Engineer: The target is a DUF2250 domain-containing protein from Nanoarchaeota: MKDEEIKLLAKLLSTDPDYLKIMEHLKIANVDYIKNINKYTKIDIDKIQKIILELLDLKIVEEVHLKTVKRTTARLKKQFQVRMHHTYYRLTNLGKLVYRYLRDSK

The starting antibody Fv is: VH: QITLKESGPTLVKPTQTLTLTCTVSGFSLTSSGVNWIRQPPGKALEWLGVIFSSGYTDYNAAFMSRLTITKDNSKNQVVLTMNNMDPVDTATYYCARILDDDEFLFFDYWGQGTLVTVSS VL: DIQMTQSPSSLSASVGDRVTITCKASQDIAQILAWYQQKPGKAPKLLIYDARTRHTGVPDRFSGSGYGTDFTFTISSLQPEDIATYFCQQAMDYPATFGQGTKLEIK

Structure prediction before any mutation:
């Protein structure tokens, strides 16, 4: 059952390489917001926003609520820092399985 | 050679804060994430949390309110801070590396562990 | 949280025996499961990940199988150095969770 769902989603997402580019960035960054995704992928912000909405509908990506993301302590400020005014996204468990399938198929 | 080593106090009084340091060698904290996992005497291992190479952290919800994981990439150190220790927190504490290239938390290299006793 | 139920809790076997340990997940975890060996006083050692993939340097007598909720770990021919506790761990969802372990003894 889950194998067939993964294959179907992978087929849908293979129609445009920008899906994989965004998913790969989220895998590497663990969590990110749209402006930073634009910075690293070079995909237009409008397109990223459209793709993120599609990935949210497919349960490939989810929003990360700020209360579940700890702020860094003062001693480690150069590590990851939460930007309070941005919405953050990450891959779901389903998204990670689909990403593996897409990565391994290429 | 990939190694991880836990250091810090072995005895902590109830209500005190535990601080443990994991010193790594043979890989970079900018390339791999590190987890903290503990094993109470005679019980199953419990995952506490992870700090990824990016600096992003995730925690076990059961400990999230009193647990902080931080790192210093240049010193090859990952630090666990756990507030309000209780005798039930007595355990051997391990740090462990995430298997590279994996999106999922498999732990390919572990430290030797350090026993922390919480007692009056 | 995903519960990992492991059986048996302990096992006694002779050198050369085939040993089988099972692990059941409370929900579907696909193939996202690892097996570890932990010798007394030592840190766990990764043996199998992704249900059936041997980690580097792990002898061929160790194998794993399964998908979904039911997983099996096998030692094809038990050796004296295999005295240890073996446990499974799911990595499909947070928090990562572990089986209680199977203590393996040589009789």
């Amino acid at each position: 059952m889950k194998d067939e769902e993964i294959k179907l989603l992978a087929k849908l997402l293979s129609t445009d390489p920008d899906y994989l580019k965004i998913m790969e960035h989220l895998k590497i960054a663990n969590v990110d917001y749209i402006k930073n995704i634009n910075k690293y992928t070079k995909i237009d912000i409008d397109k990223i926003q459209k793709i993120i909405l599609e990935l949210l509908d497919l349960k490939i990506v989810e929003e990360v609520h700020l209360k579940t993301v700890k702020r860094t302590t003062a001693r480690l400020k150069k590590q990851f820092q939460v930007r309070m005014h941005h919405t953050y996204y990450r891959l779901t468990n389903l998204g990670k399985l689909v990403y593996r399938y897409l990565r391994d198929s290429k | 050679q990939i190694t991880l080593k836990e250091s810090g106090p072995t005895l902590v009084k109830p209500t005190q804060t535990l601080t443990l340091t994991c010193t790594v060698s043979g890989f970079s904290l900018t390339s791999s994430g590190v987890n903290w996992i503990r094993q109470p005497p005679g019980k199953a291992l419990e995952w506490l949390g992870v700090i990824f190479s990016s600096g992003y952290t995730d925690y076990n919800a059961a400990f999230m309110s009193r647990l902080t994981i931080t790192k210093d990439n240049s010193k090859n150190q990952v630090v666990l801070t756990m507030n309000n220790m209780d005798p039930v927190d007595t355990a051997t504490y391990y740090c462990a590396r995430i298997l590279d290239d994996d999106e999922f938390l498999f732990f390919d290299y572990w430290g030797q562990g350090t026993l922390v006793t919480v007692s009056s | 949280d995903i519960q990992m139920t492991q059986s048996p809790s302990s096992l006694s076997a002779s050198v050369g025996d085939r040993v089988t340990i099972t692990c059941k997940a409370s929900q579907d975890i696909a193939q996202i499961l690892a097996w570890y060996q932990q010798k007394p006083g030592k840190a766990p050692k990764l043996l199998i990940y992704d249900a059936r993939t041997r980690h580097t340097g792990v002898p061929d007598r160790f194998s794993g199988s399964g998908y979904g909720t039911d997983f099996t770990f096998t030692i094809s021919s038990l050796q004296p150095e295999d005295i240890a506790t073996y446990f499974c761990q799911q990595a499909m969802d947070y928090p990562a969770t572990f089986g209680q372990g199977t203590k393996l003894e040589i009789k």

All structures and binding effects here are computed predictions, not laboratory measurements.

With each chain numbered sequentially, what does HC T57W do?

Analyst: It is predicted to be deleterious. HC Thr57, in CDR-H2, has no stable contact with the target, and the mutant cannot be placed reliably, so contacts offer no explanation. The starting design remains the incumbent.

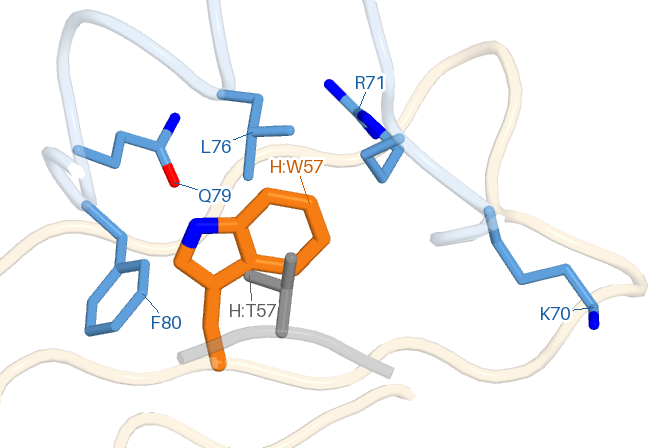
HC T57W near target Lys70, Arg71 and Phe80, with the old side chain gray, the new one orange and target residues blue. Only one of the repeated predictions is pictured each time, with dashes for its possible hydrogen bonds; some don't hold up in repeat predictions, and the text doesn't count them.

Engineer: What about HC S54D, in the same loop?

Analyst: Predicted binding is weaker. HC Ser54 rests against target Ala29 and hydrogen-bonds to its backbone and to target Asn30. The mutant's placement is uncertain, but a larger, charged side chain may fit this close approach poorly.

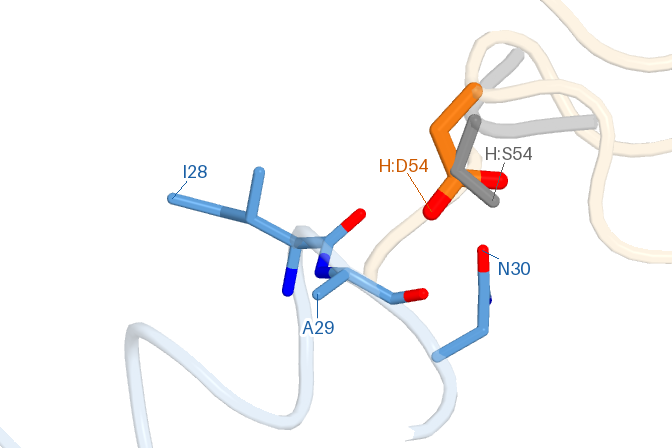
HC S54D overlaid on the earlier pose, beside target Ile28, Ala29 and Asn30.

Engineer: How does LC M92S fare in CDR-L3?

Analyst: It is a poorer predicted binder. LC Met92 lies against target Asn93 and Leu97, with a backbone hydrogen bond to the former. No dependable pose emerges with serine, which probably offers too little nonpolar surface to cover the leucine.

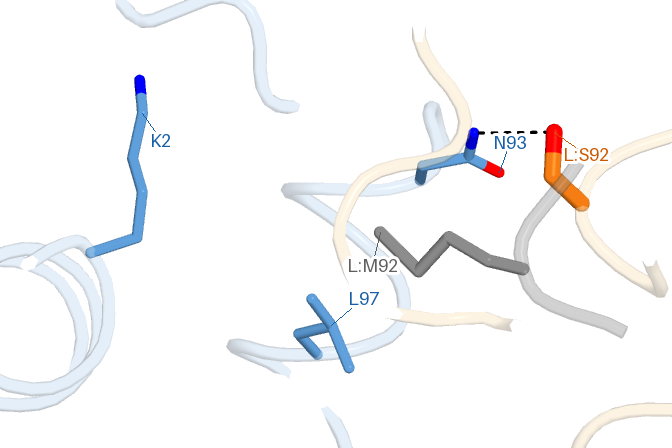
LC M92S with target Lys2, Asn93 and Leu97.

Engineer: And HC E103K, in CDR-H3?

Analyst: Predicted affinity is lower. HC Glu103 touches target Lys27, Lys96 and Tyr99 and forms salt bridges with target Arg100 and Arg103. The mutant's contacts are unresolved, though such positive surroundings would likely repel lysine.

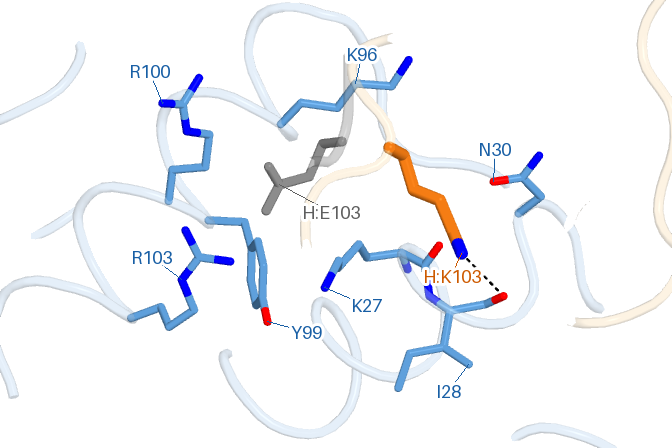
HC E103K among target Lys27, Lys96, Tyr99, Arg100 and Arg103.

Engineer: What happens with HC F52W, in CDR-H2?

Analyst: Predicted binding is much stronger, and this mutant becomes the incumbent. Both rings lie against target Asn30. The broader indole may cover it more fully, although no new partner accounts for so large a gain.

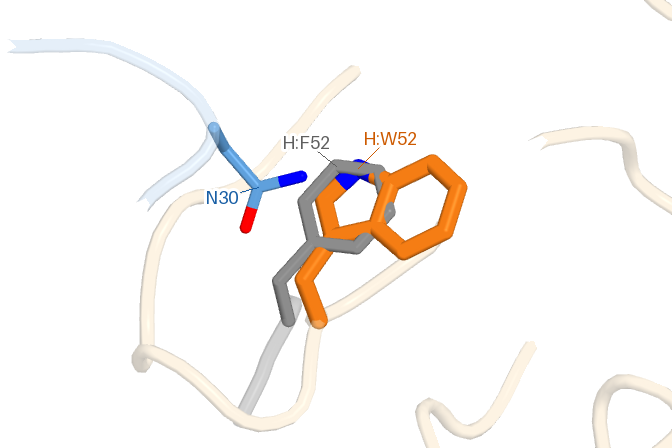
HC F52W beside target Asn30.

Engineer: Suppose it also carries HC L99I in CDR-H3 and LC D93Q in CDR-L3?

Analyst: The pair is predicted to destabilize the complex severely. HC Leu99 has no persistent target contact, whereas LC Asp93 hydrogen-bonds to target Asn93. The mutant has no trustworthy pose. An altered loop shape or a disturbed hydrogen bond could be responsible, but the two effects cannot be separated.

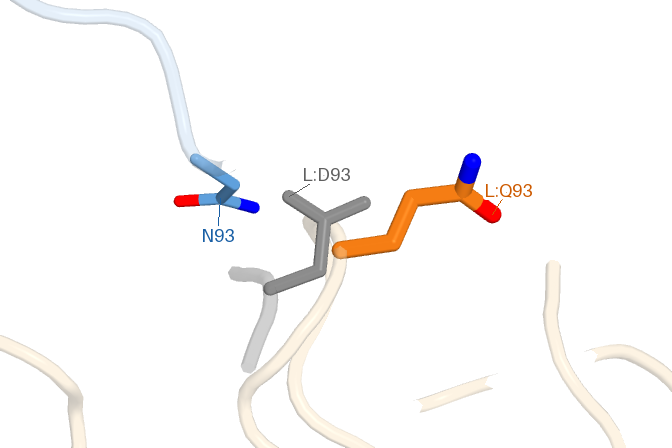
LC D93Q beside target Asn93.

Engineer: How about HC Y56F in CDR-H2 with HC D102S in CDR-H3?

Analyst: Together they are predicted to be beneficial, and both join the incumbent. HC Tyr56 touches target Asn30 and Val31. In a shifted pose, phenylalanine meets target Val31, Val64, Leu66 and Tyr88, a largely nonpolar patch that plausibly suits a ring without a hydroxyl. At HC position 102, aspartate's salt bridge to target Arg100 gives way to serine touching and hydrogen-bonding to target Lys27.

Elsewhere, HC Glu103 gains a salt bridge to that lysine, while HC Trp52 leaves target Asn30. Neither replacement can be credited alone.

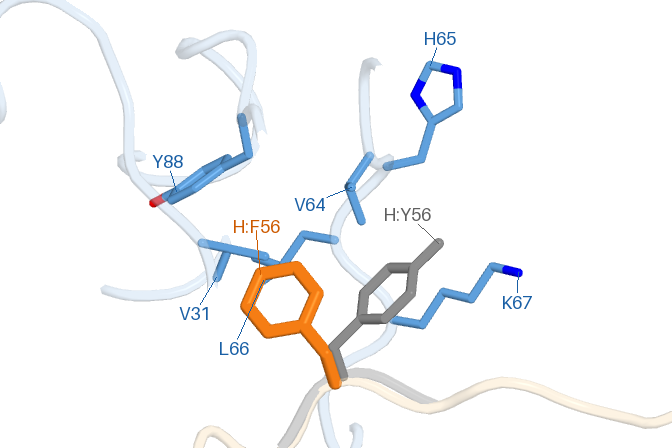
HC Y56F near target Val31, Val64, Leu66 and Tyr88, with the old binder overlaid on the new pose.

Engineer: What does LC M92L do on that background?

Analyst: Predicted affinity is higher, so leucine is carried forward. It keeps methionine's contacts with target Asn93 and Leu97 and adds target Met1, though the backbone hydrogen bond goes. A compact, branched hydrophobe may fit this spot more snugly. The pose shifts too, returning HC Trp52 to target Asn30 and HC Ser54 to target Ala29, while HC Ser102 and HC Glu103 lose their polar bonds to target Lys27.

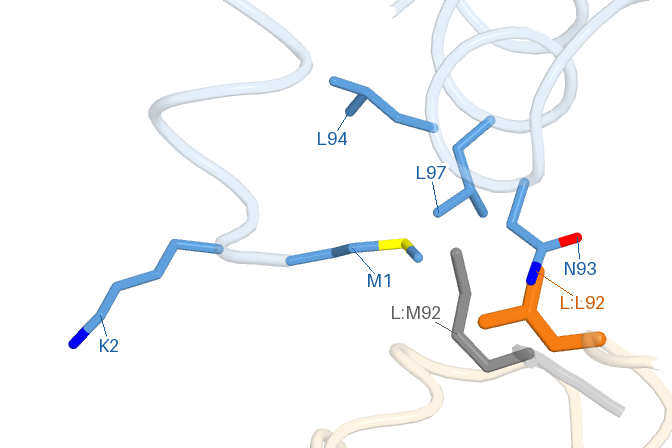
LC M92L with target Met1, Asn93 and Leu97.

Engineer: And HC F104M in CDR-H3, combined with LC D28W in CDR-L1?

Analyst: That mutant is a poorer predicted binder than the incumbent. HC Phe104 contacts target Lys96, Leu97 and Arg100, but methionine reaches only the first two. LC Asp28 touches target Met1 and hydrogen-bonds to its backbone, whereas tryptophan lies against target Lys2, Ile6 and Leu97. The pose moves, and framework residue LC Tyr67 loses its bonds to the target backbone. The added contacts apparently fail to offset these losses, and either replacement could be at fault.

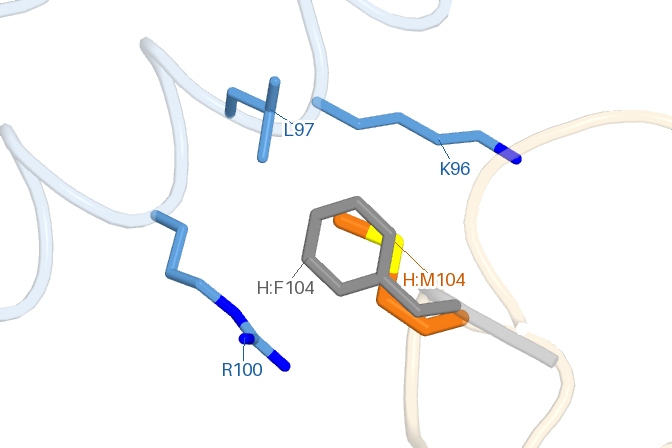
HC F104M with target Lys96, Leu97 and Arg100.

Engineer: What about HC F104W together with LC I32L, in CDR-L1?

Analyst: Predicted binding is far weaker. In the incumbent, HC Phe104 and LC Ile32 both press against target Leu97. Reshaping both may spoil that shared packing, but the mutant's position is too uncertain to tell.

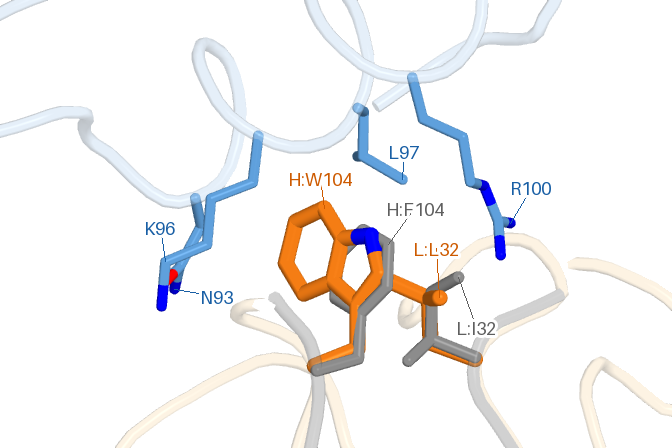
HC F104W and LC I32L overlaid on the earlier pose, near target Lys96, Leu97 and Arg100.

Engineer: And HC F104W alone?

Analyst: It too is predicted to be strongly deleterious, again without a reliable pose. Tryptophan therefore suffices for a large loss, leaving the effect of LC I32L unknown. The space by target Lys96, Leu97 and Arg100 may accommodate a phenyl ring but not an indole.

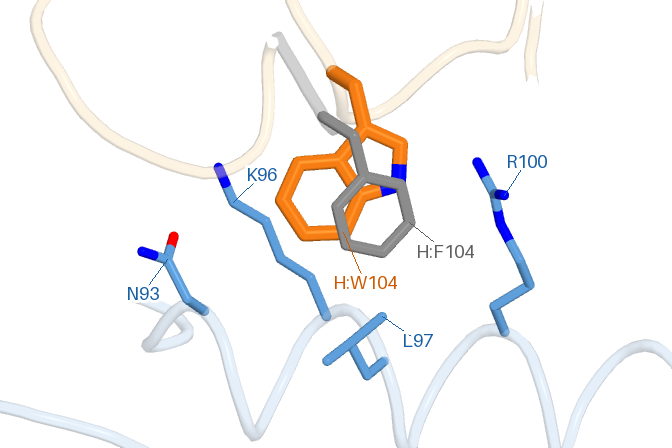
HC F104W with target Asn93, Lys96, Leu97 and Arg100.

Engineer: How does LC L92F compare with the incumbent?

Analyst: Its predicted affinity is much lower. Of leucine's packing partners, target Met1, Asn93 and Leu97, phenylalanine keeps only the last, although the backbone hydrogen bond to target Asn93 returns. CDR-H2 also loses some contact with target Ala29 and Asn30. Taken with serine and methionine, this suggests a site for a medium-sized aliphatic group.

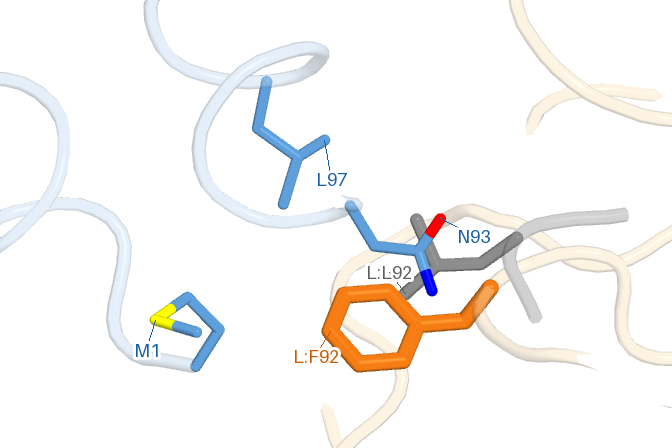
LC L92F beside target Met1, Asn93 and Leu97.

Engineer: What follows from HC S53Y, in CDR-H2?

Analyst: It is predicted to destabilize the complex greatly. Serine has no lasting target contact here, while tyrosine touches target Ile28 and hydrogen-bonds to its backbone. However, neighboring HC Ser54 loses its packing against target Ala29 and its bond to target Asn30. The bulky ring may gain its contacts by displacing more useful ones.

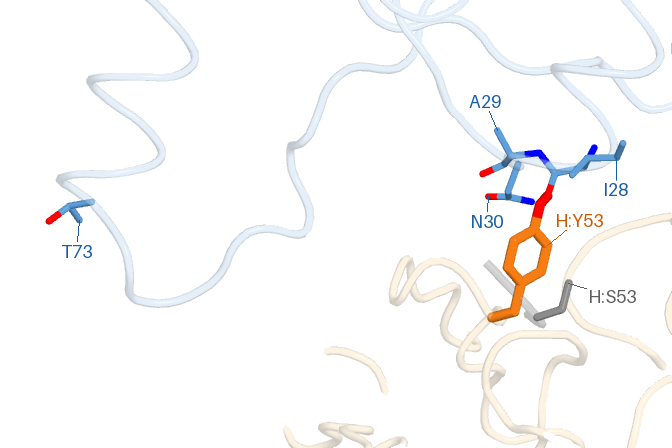
HC S53Y near target Ile28, Ala29 and Asn30.

Engineer: What is the effect of HC F56N?

Analyst: Predicted binding is weaker. Phenylalanine covers target Asn30, Val31 and Leu66, whereas asparagine makes only a hydrogen bond to the backbone of target Ala29. That bond seems an inadequate substitute for the ring's nonpolar packing.

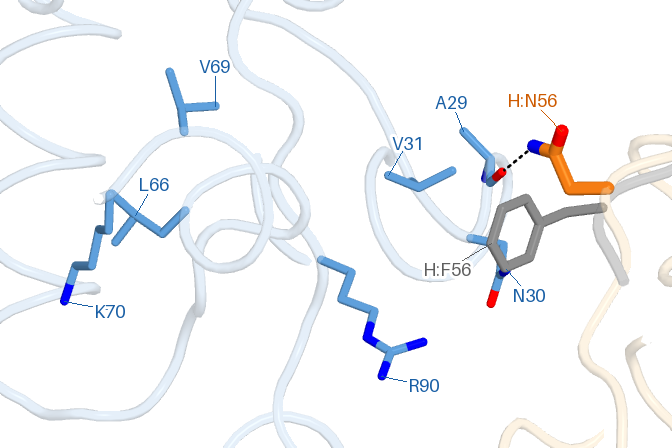
HC F56N with target Ala29, Asn30, Val31 and Leu66.

Engineer: And HC E103R?

Analyst: This is a far poorer predicted binder. The incumbent's glutamate sits against target Lys27, Lys96 and Tyr99 and forms a salt bridge with target Arg103. Arginine, in a different pose, merely touches target Arg100. As with lysine, charge repulsion is the likely cause.

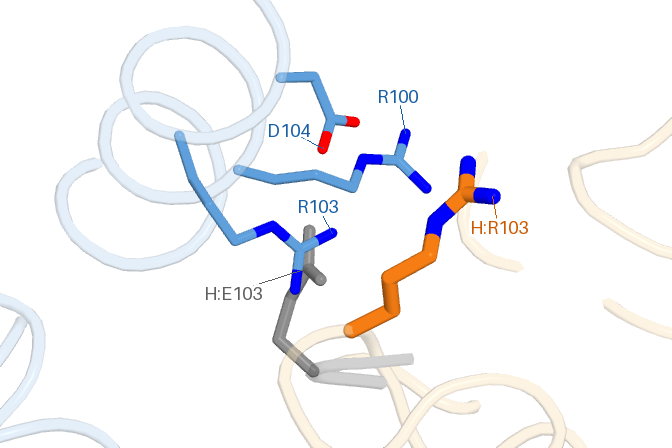
HC E103R near target Arg100, Arg103 and Asp104, with the old binder overlaid on the new pose.

Engineer: What about HC S53Q with LC D50W, in CDR-L2?

Analyst: The combination is predicted to be highly deleterious. HC Ser53 has no regular target partner, but LC Asp50 forms a salt bridge with target Arg100, which tryptophan cannot do. No clear pose emerges, so the lost charge, added bulk at either site, or both could matter.

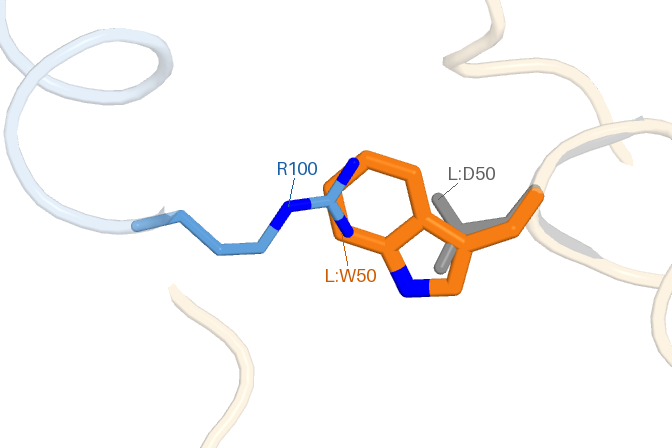
LC D50W overlaid on the earlier pose, beside target Arg100.

Engineer: Which design ranks best overall?

Analyst: The incumbent carrying HC F52W, HC Y56F, HC D102S and LC M92L. It is a far better predicted binder than the start, and its interface is modelled with confidence. Its sequence is: VH: QITLKESGPTLVKPTQTLTLTCTVSGFSLTSSGVNWIRQPPGKALEWLGVIWSSGFTDYNAAFMSRLTITKDNSKNQVVLTMNNMDPVDTATYYCARILDDSEFLFFDYWGQGTLVTVSS VL: DIQMTQSPSSLSASVGDRVTITCKASQDIAQILAWYQQKPGKAPKLLIYDARTRHTGVPDRFSGSGYGTDFTFTISSLQPEDIATYFCQQALDYPATFGQGTKLEIK

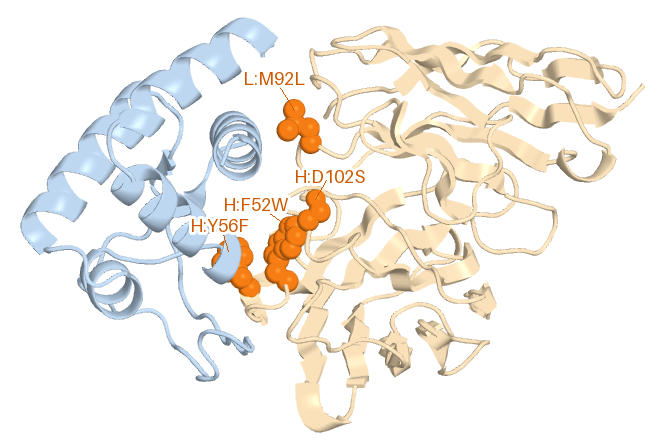
The whole final complex, with the target pale blue, the binder pale orange and side chains that differ from the start as orange spheres.

Engineer: So what does this target want from a binder?

Analyst: The predictions favor acidic side chains facing its basic ones: HC Glu103 at target Arg103, LC Asp50 at target Arg100, HC Asp58 at target Arg90 and HC Asp101 at target Lys27. Only the first has support from single replacements.

They also favor closely sized packing groups: tryptophan at HC 52 over target Asn30, an aromatic ring at HC 56 against target Val31 and Leu66, and HC Phe104, LC Ile32 and LC Leu92 around target Leu97. Small serines suit HC 53 and 54, while LC Asp28, LC Tyr67 and LC Asp93 supply hydrogen bonds to the target's N-terminal residues and Asn93.

The predictions argue against positive charge at HC 103, aspartate at HC 54, bulky rings at HC 53 and 57, tryptophan at HC 104, phenylalanine at LC 92, and small polar groups at HC 56 or LC 92.